Tuning a minibinder against a Sanguibacter VOC domain protein

The target was a VOC domain-containing protein from Sanguibacter, possibly just one domain of it: MIFVNLPIADVAASRSFWSTLGYSFNEQFSDENALCLVFSDSIFAMLLQRDFFQSFTDKPVVDARTSAQVLNGLAMTSRAEVDALVDAAVAAGATEPRPAQDQGFMYERGFSDLDGHDWEIMWMDPSAVEPT

Its binding site combined hydrophobic strands, a helix bearing phenylalanines, and largely polar loops. The starting design was a helical minibinder of 86 residues: SSLKAKMKRALYLLMLVLFALKHEAEEAGDSGDENVPTAAQVQEVINVGQEAMKNPTPEAMEEVMAEMAKYPGMKEALEFFKAQLQ

The two are predicted to dock like this:
Amino acid sequence: MIFVNLPIADVAASRSFWSTLGYSFNEQFSDENALCLVFSDSIFAMLLQRDFFQSFTDKPVVDARTSAQVLNGLAMTSRAEVDALVDAAVAAGATEPRPAQDQGFMYERGFSDLDGHDWEIMWMDPSAVEPT
Amino acid sequence: SSLKAKMKRALYLLMLVLFALKHEAEEAGDSGDENVPTAAQVQEVINVGQEAMKNPTPEAMEEVMAEMAKYPGMKEALEFFKAQLQ
């Protein structure tokens, strides 16, 4: 189980954005300072209001709109799902900084969310990842 | 700034632990082992923790600890929470 903590400017804005993308939240673990974004039963992003995120560290909190530190990958089950998610993100105010990448065995599109966090949305051909 | 910030941090980290414990308890079901918390027991602690998040005070921290102390399966979570407060 993983909780990826990301700083955000506005909990309500992030809720609207990710809800529009079709995601759900765990409301028991959400409040005015934190939004529990659910990707699966074991994968969550805790979107923390910037001042609350800052309370956990003496280091300057990075402004992801101007500095990159992490790239967050999400695997989809088809090319169509990659397109649907990224198209919805852009329609909801995200940016798409790079062209789509299609290498046959892999299809990828990225978006930068409202706070500048980078999301790499990908599909991989299941036959390309089966070998041990 | 340091005491209230410390209490908020401790509560947040505890809430992540409680989230993971609740998920495991829901997946496994009631094992009957007293050293393994049930989903209902974890939920009771979550409810007290959520109230403490609204107004973090030393008294609220004691209430969270007292709730965990009711259940043998919460012993490690209780020790973790105490360590975060110090």

All structures and binding effects here were computed, so experiments might tell a different story.

The binder's first helix laid Tyr12, Leu16 and Phe19 across the target's strands, while its second helix met the target loop containing Gln28 and Phe29. Each variant carried substitutions in the binder, made on the running best, and these were kept only if predicted binding improved.

Tyr12Leu/Phe19Val/Ala20Glu had a predicted affinity far below that of the starting design. Binder Tyr12 had hydrogen-bonded to target Asn5 and nestled against Met46, Leu48, Phe52 and Phe56, while binder Phe19 had covered a patch including target Phe3, Phe29 and Phe44. The variant could not be placed reliably. Losing both rings probably mattered, although the new charge near target Met1 may have contributed.

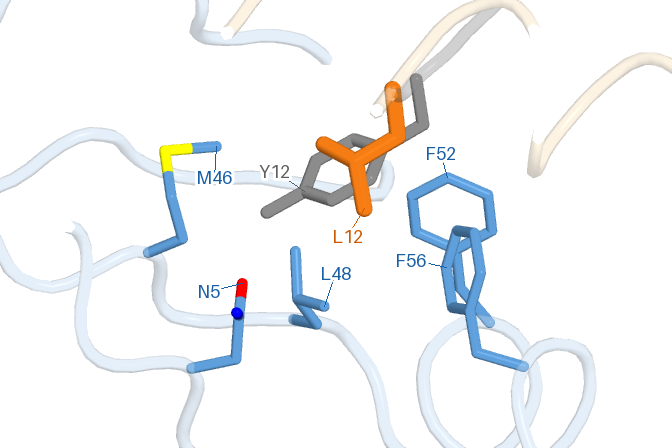
Tyr12Leu, with the old side chain in gray, the new one in orange, and target Asn5, Met46, Leu48, Phe52 and Phe56 in blue. Each close-up shows one of several predicted models, with close polar atoms joined by dashes; the description keeps to bonds found in a majority of the models.

Following His23Asp, the modelled complex showed impaired binding. The histidine, on the first helix, had touched target Met1 and Asp41 and hydrogen-bonded to the latter's backbone. The new pose was uncertain, but two neighboring aspartates would plausibly repel each other.

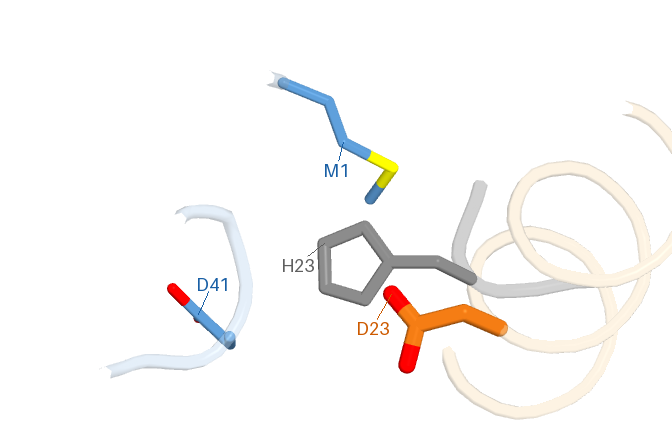
His23Asp beside target Met1 and Asp41.

The calculations indicated that Met53Arg favored complex formation, making it the running best. On the second helix, methionine had only grazed target Asp31. Arginine rested against that residue and formed a salt bridge, suggesting that a long, positive side chain suited this loop. Binder Arg9 also gained contact with target Ser55.

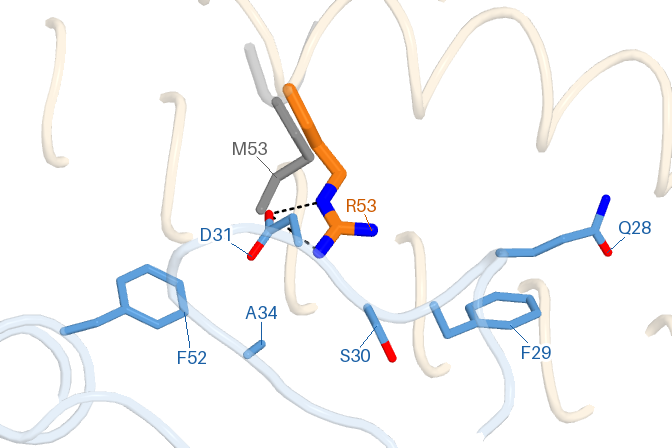
Met53Arg with the target loop from Gln28 to Asp31.

Introduced into the binder, Leu16Glu/Leu18Met/Phe19Ala gave a lower predicted affinity. Leu16 had sat against target Phe3 and Met46, whereas glutamate only skimmed Phe3 and Asn5. Ala19 kept target Phe3 and Phe29 but lost Asn26, Cys36 and Phe44. Binder Met18 made no lasting contact, and Arg53 stopped packing against target Asp31. Reduced hydrophobic burial was a likely cause.

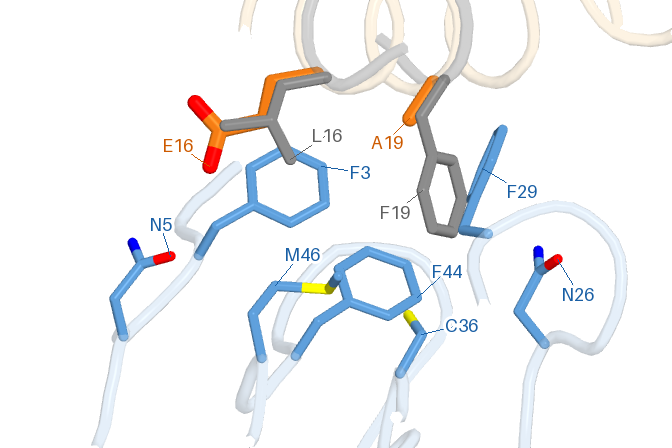
Phe19Ala and Leu16Glu with target Phe3, Phe29, Phe44 and Met46.

Leu16Asp/Phe19Asn/Gln50Arg was predicted to weaken binding greatly, and no dependable pose emerged. Two hydrophobic side chains facing the target's strands had become polar, which probably made them costly to bury. The variant also replaced Gln50, which had hydrogen-bonded to the backbone of target Gln28, so the blame could not be assigned.

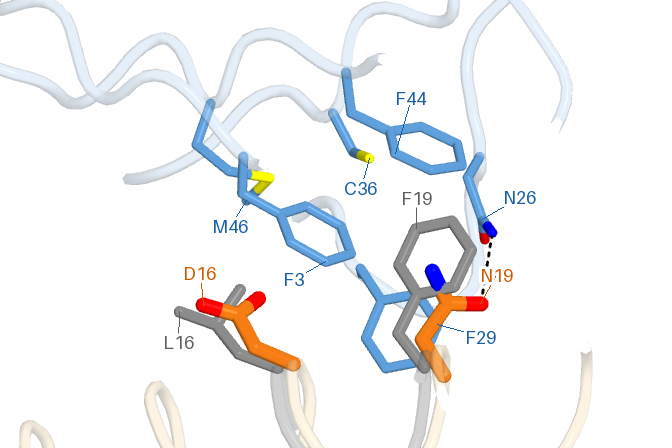
Phe19Asn and Leu16Asp with target Phe3, Phe29, Phe44 and Met46.

The takeaway for Arg9Met/Met15Ile/Leu18Ala was that predicted binding deteriorated sharply. Along the first helix, Arg9 had leaned on target Ser55 and Phe56, Met15 had rested on target Phe29, and Leu18 had just brushed that ring. Without a trustworthy pose, the contacts could not show which loss mattered.

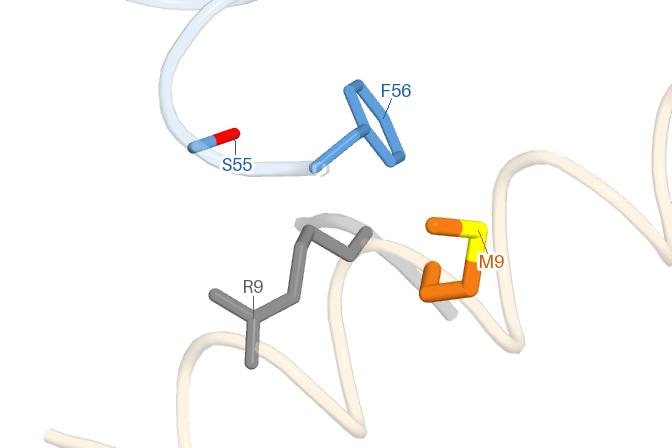
Arg9Met beside target Ser55 and Phe56.

Val17Ile/Gln50Asn/Met68Leu improved predicted affinity over the running best and took its place. The shorter Asn50 kept the hydrogen bond to the backbone of target Gln28 but gave up glutamine's packing there, and binder Arg53 gained a bond to the backbone of target Ser30. Binder positions 17 and 68 had no steady target contact before or after. They may have acted through the binder's own fold, but no substitution was tested alone.

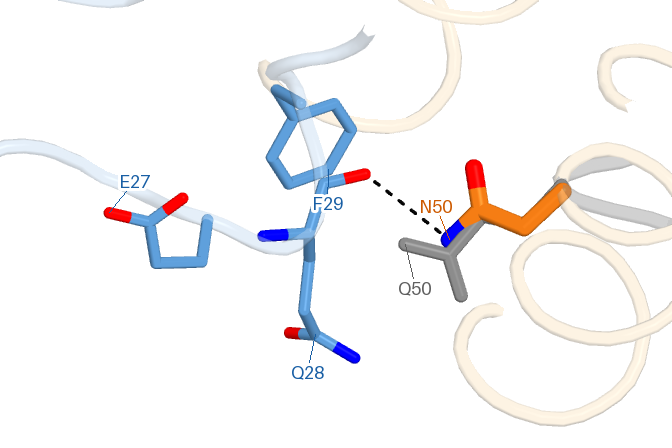
Gln50Asn with target Glu27, Gln28 and Phe29.

Following Ile46Leu/Asn47Gln/Asn50Tyr, the modelled complex showed severely impaired binding. On the second helix, Leu46 still met target Phe29, and position 47 stayed marginal. Tyr50 lay against target Gln28 without the backbone hydrogen bond. Binder Tyr12, Leu16 and Phe19 lost touch with target Ala34, Met46 and Asn26, respectively, hinting that changes on one helix had unsettled the other.

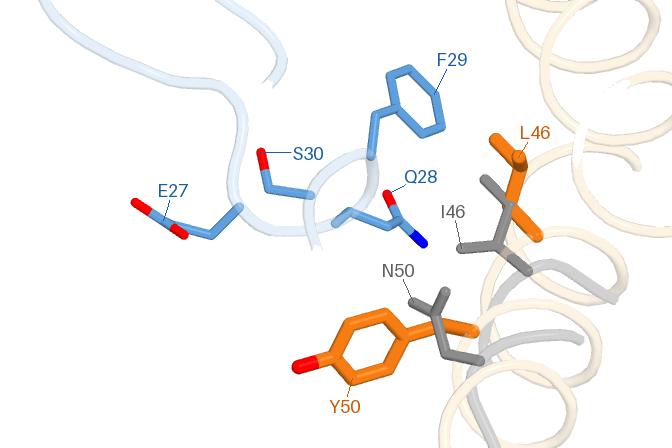
Ile46Leu and Asn50Tyr with the target loop from Glu27 to Ser30.

The calculations indicated that Phe19Val strongly disfavored complex formation. Valine reached target Phe3 and Phe29 but not Asn26 or Phe44, and binder Arg9, Tyr12 and Leu16 lost contacts too. This lone substitution suggested that the large ring both filled its patch and helped seat the first helix.

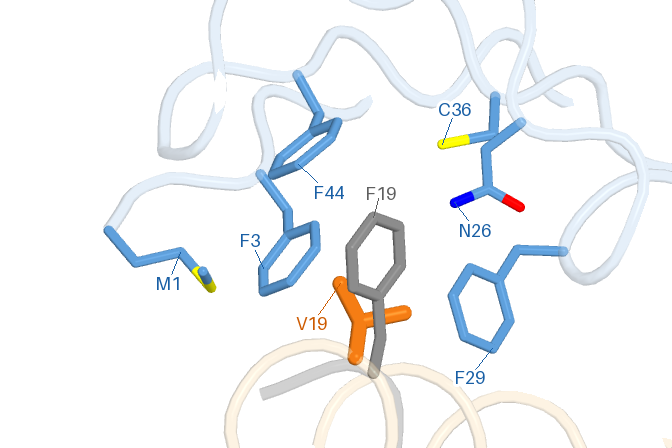
Phe19Val among target Phe3, Asn26, Phe29 and Phe44.

Introduced into the binder, Leu16Tyr/Lys22Asn/Arg53Asn left predicted affinity badly compromised. No convincing pose was found. Tyrosine may have crowded the space by target Phe3 and Met46, while the asparagines replaced long side chains that had supplied a hydrogen bond to target Gln28 and the salt bridge to Asp31.

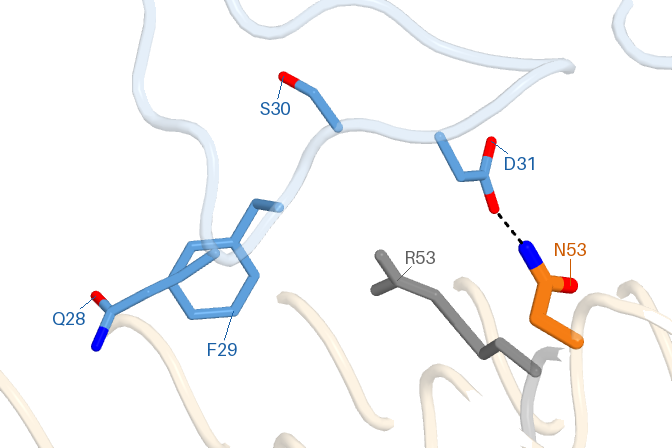
Arg53Asn with target Gln28, Phe29, Ser30 and Asp31.

In the computational screen, Tyr12Arg/Leu16Ile/Phe19Gly was predicted to weaken binding drastically. The binder's placement again became uncertain. Plausibly, arginine brought an unwelcome charge to the hydrophobic surface around target Leu48 and Phe52, while glycine left the neighboring patch uncovered and loosened the helix.

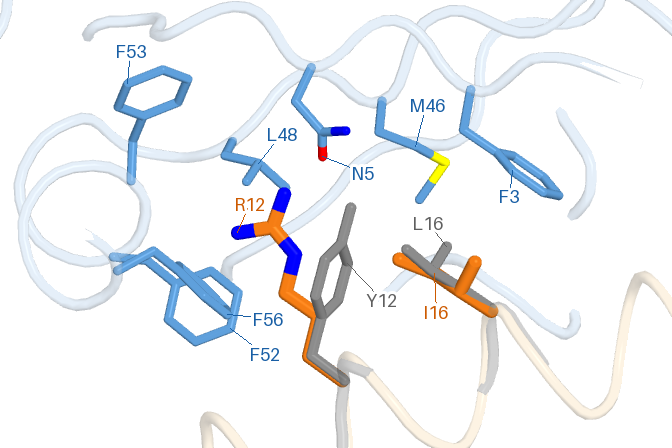
Tyr12Arg and Leu16Ile, laid onto the earlier design's pose, with target Phe3, Asn5, Met46, Leu48 and Phe52.

For Ile46Arg, the takeaway was a steep fall in predicted binding. Isoleucine had pressed against target Phe29, and with arginine the model could not settle on a pose. A long, charged side chain apparently fitted poorly beside that ring.

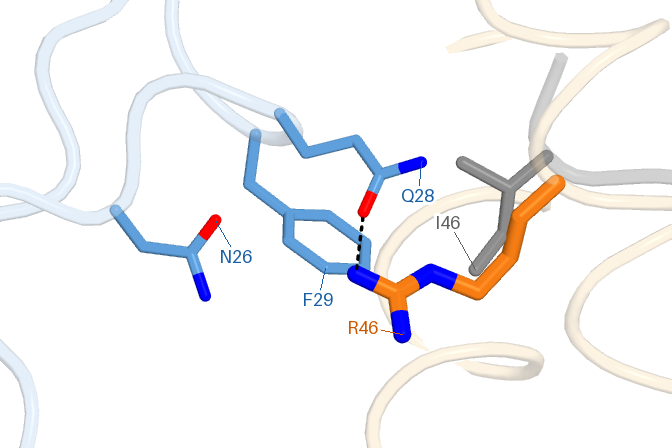
Ile46Arg near target Asn26, Gln28 and Phe29.

Leu16Asp left predicted affinity greatly diminished versus the running best. Leucine's contacts with target Phe3 and Met46 vanished, and aspartate found no steady partner, as might be expected of a short acid facing a greasy surface. Binder Tyr12 also lost target Ala34, and Arg53 its bond to target Ser30. The contacts did not explain why the earlier variant containing Leu16Glu/Phe19Ala had suffered less.

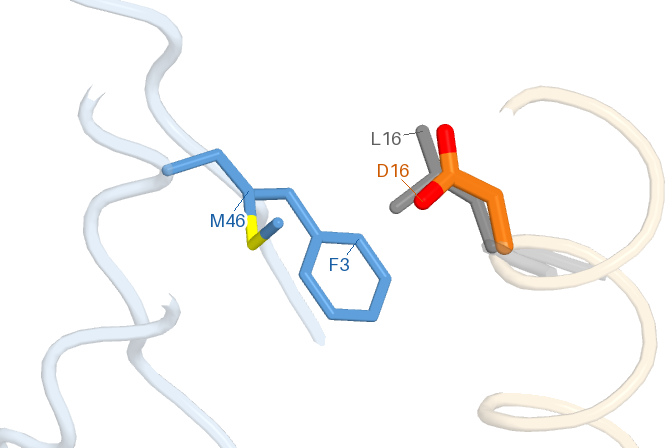
Leu16Asp with target Phe3 and Met46.

Following Lys8Arg/Tyr12Phe/Arg53Glu, the modelled complex showed much poorer binding. Binder position 8 remained peripheral. Phe12 kept most of tyrosine's packing but lost target Ala34 and, lacking a hydroxyl, the hydrogen bond to Asn5. Glu53 replaced the salt bridge with a negative charge close to target Asp31. Either lost polar interaction could have contributed.

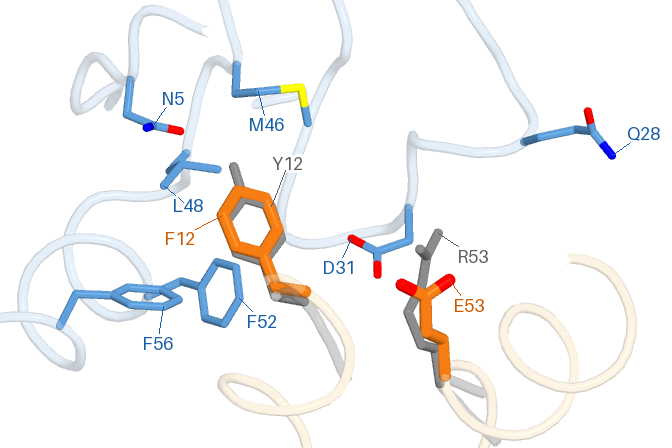
Tyr12Phe and Arg53Glu with target Asn5, Asp31, Phe52 and Phe56.

The calculations indicated that Arg53Thr disfavored complex formation. Threonine still touched target Asp31, but made neither the salt bridge nor the bond to the backbone of target Ser30. Together with Met53Arg, this suggested that arginine's charge and reach counted for more than contact alone.

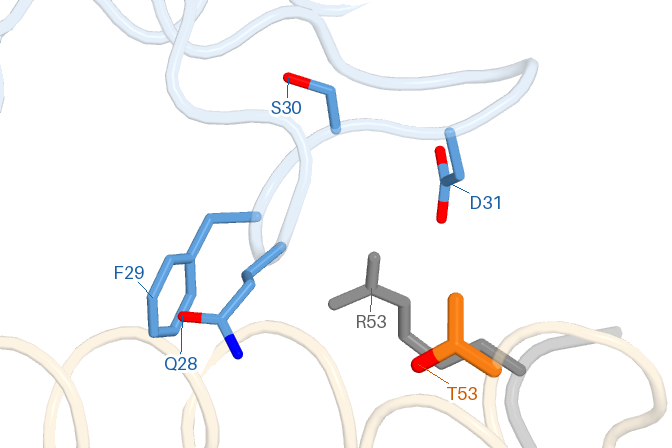
Arg53Thr with target Gln28, Phe29, Ser30 and Asp31.

Introduced into the binder, Lys8Glu/Met15Phe/Ile46Thr gave a far lower predicted affinity. Glu8 stayed at the fringe and Phe15 still met target Phe29, but Thr46 traded that ring for target Gln28. Binder Asn50 lost its backbone hydrogen bond, and Tyr12 and Leu16 lost some packing. A poorer fit around target Phe29 may have spread across the interface.

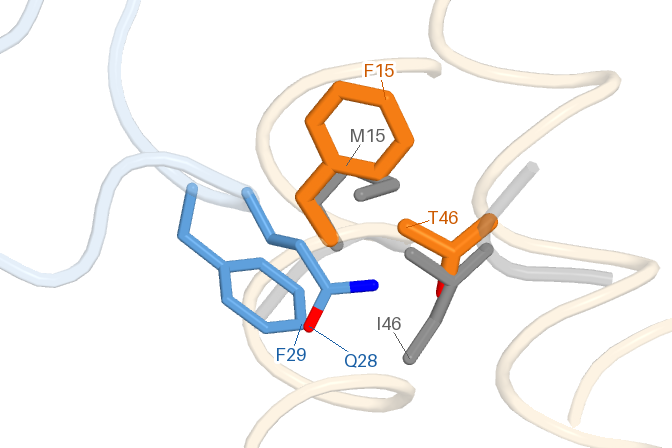
Ile46Thr and Met15Phe beside target Gln28 and Phe29.

Ala5Glu/Lys22Arg/Gln84Glu was predicted to strengthen binding and became the running best. On the first helix, Arg22 preserved lysine's hydrogen bond to target Gln28 and added contact with Phe29, whose ring may suit arginine's flat guanidinium group. Binder Arg9 gained a bond to the backbone of target Ser55, while Arg53 lost its bond to target Ser30. Neither glutamate made steady target contact, though indirect contributions could not be excluded.

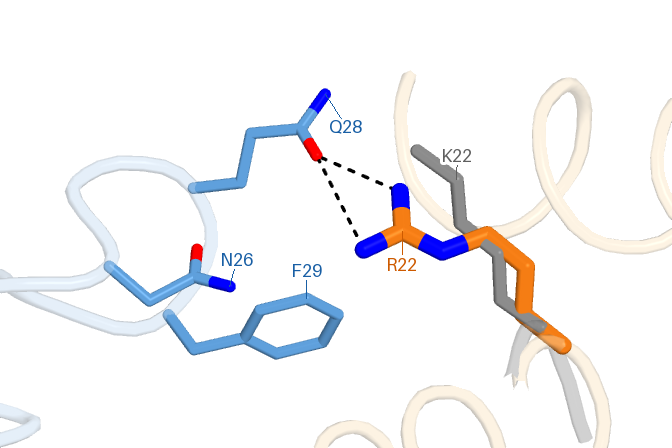
Lys22Arg with target Asn26, Gln28 and Phe29.

The takeaway for Arg9Thr/Arg22Lys/Ile46Met was that predicted binding deteriorated severely. Thr9 stayed against target Ser55 and Phe56 without the backbone bond, and Lys22 scarcely reached target Gln28. Although the new methionine touched target Gln28 and Phe29, binder Tyr12, Leu16 and Arg53 all lost contacts, suggesting a broadly looser fit.

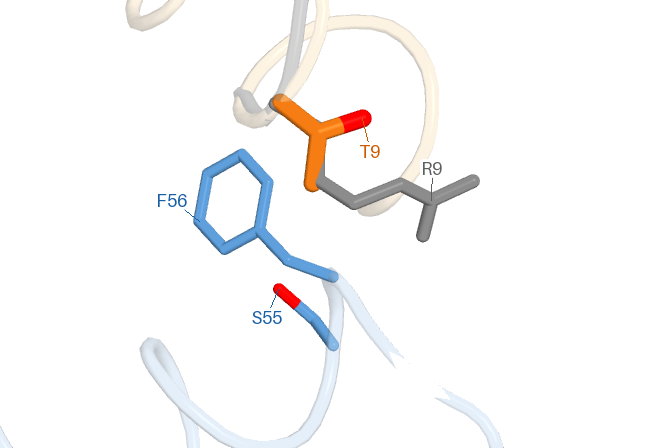
Arg9Thr beside target Ser55 and Phe56.

The best design overall therefore carried Ala5Glu/Val17Ile/Lys22Arg/Gln50Asn/Met53Arg/Met68Leu/Gln84Glu. It had a confidently modelled interface and was predicted to bind far better than the start. Its sequence was: SSLKEKMKRALYLLMLILFALRHEAEEAGDSGDENVPTAAQVQEVINVGNEARKNPTPEAMEEVMAELAKYPGMKEALEFFKAELQ

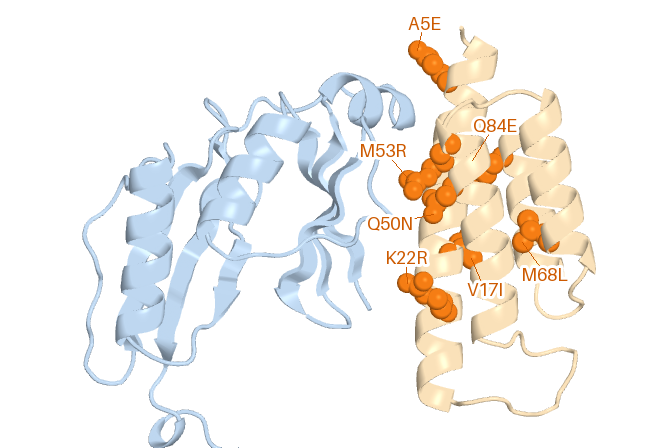
The final complex, with the target in pale blue, the binder in pale orange, and side chains that differ from the start as orange spheres.

For this target, the predictions favored a hydrophobic center on the binder's first helix: tyrosine at 12 to combine packing with a hydrogen bond to target Asn5, leucine at 16 over target Phe3 and Met46, and a large aromatic ring at 19 reaching target Phe44. Binder Met15 and Ile46 added nonpolar cover for target Phe29. Single substitutions supported positions 16, 19 and 46, whereas 12 and 15 were only changed in combination.

Around that center, the predictions favored arginine at binder position 53 to pair with target Asp31, and histidine over aspartate at 23 beside target Asp41. Less directly, they supported binder Arg22 and Asn50 as hydrogen-bond partners for target Gln28, and binder Arg9 for target Ser55. They argued against shrinking the binder's central rings, putting charge at its positions 16 or 46, and facing the target's aspartates with more acid.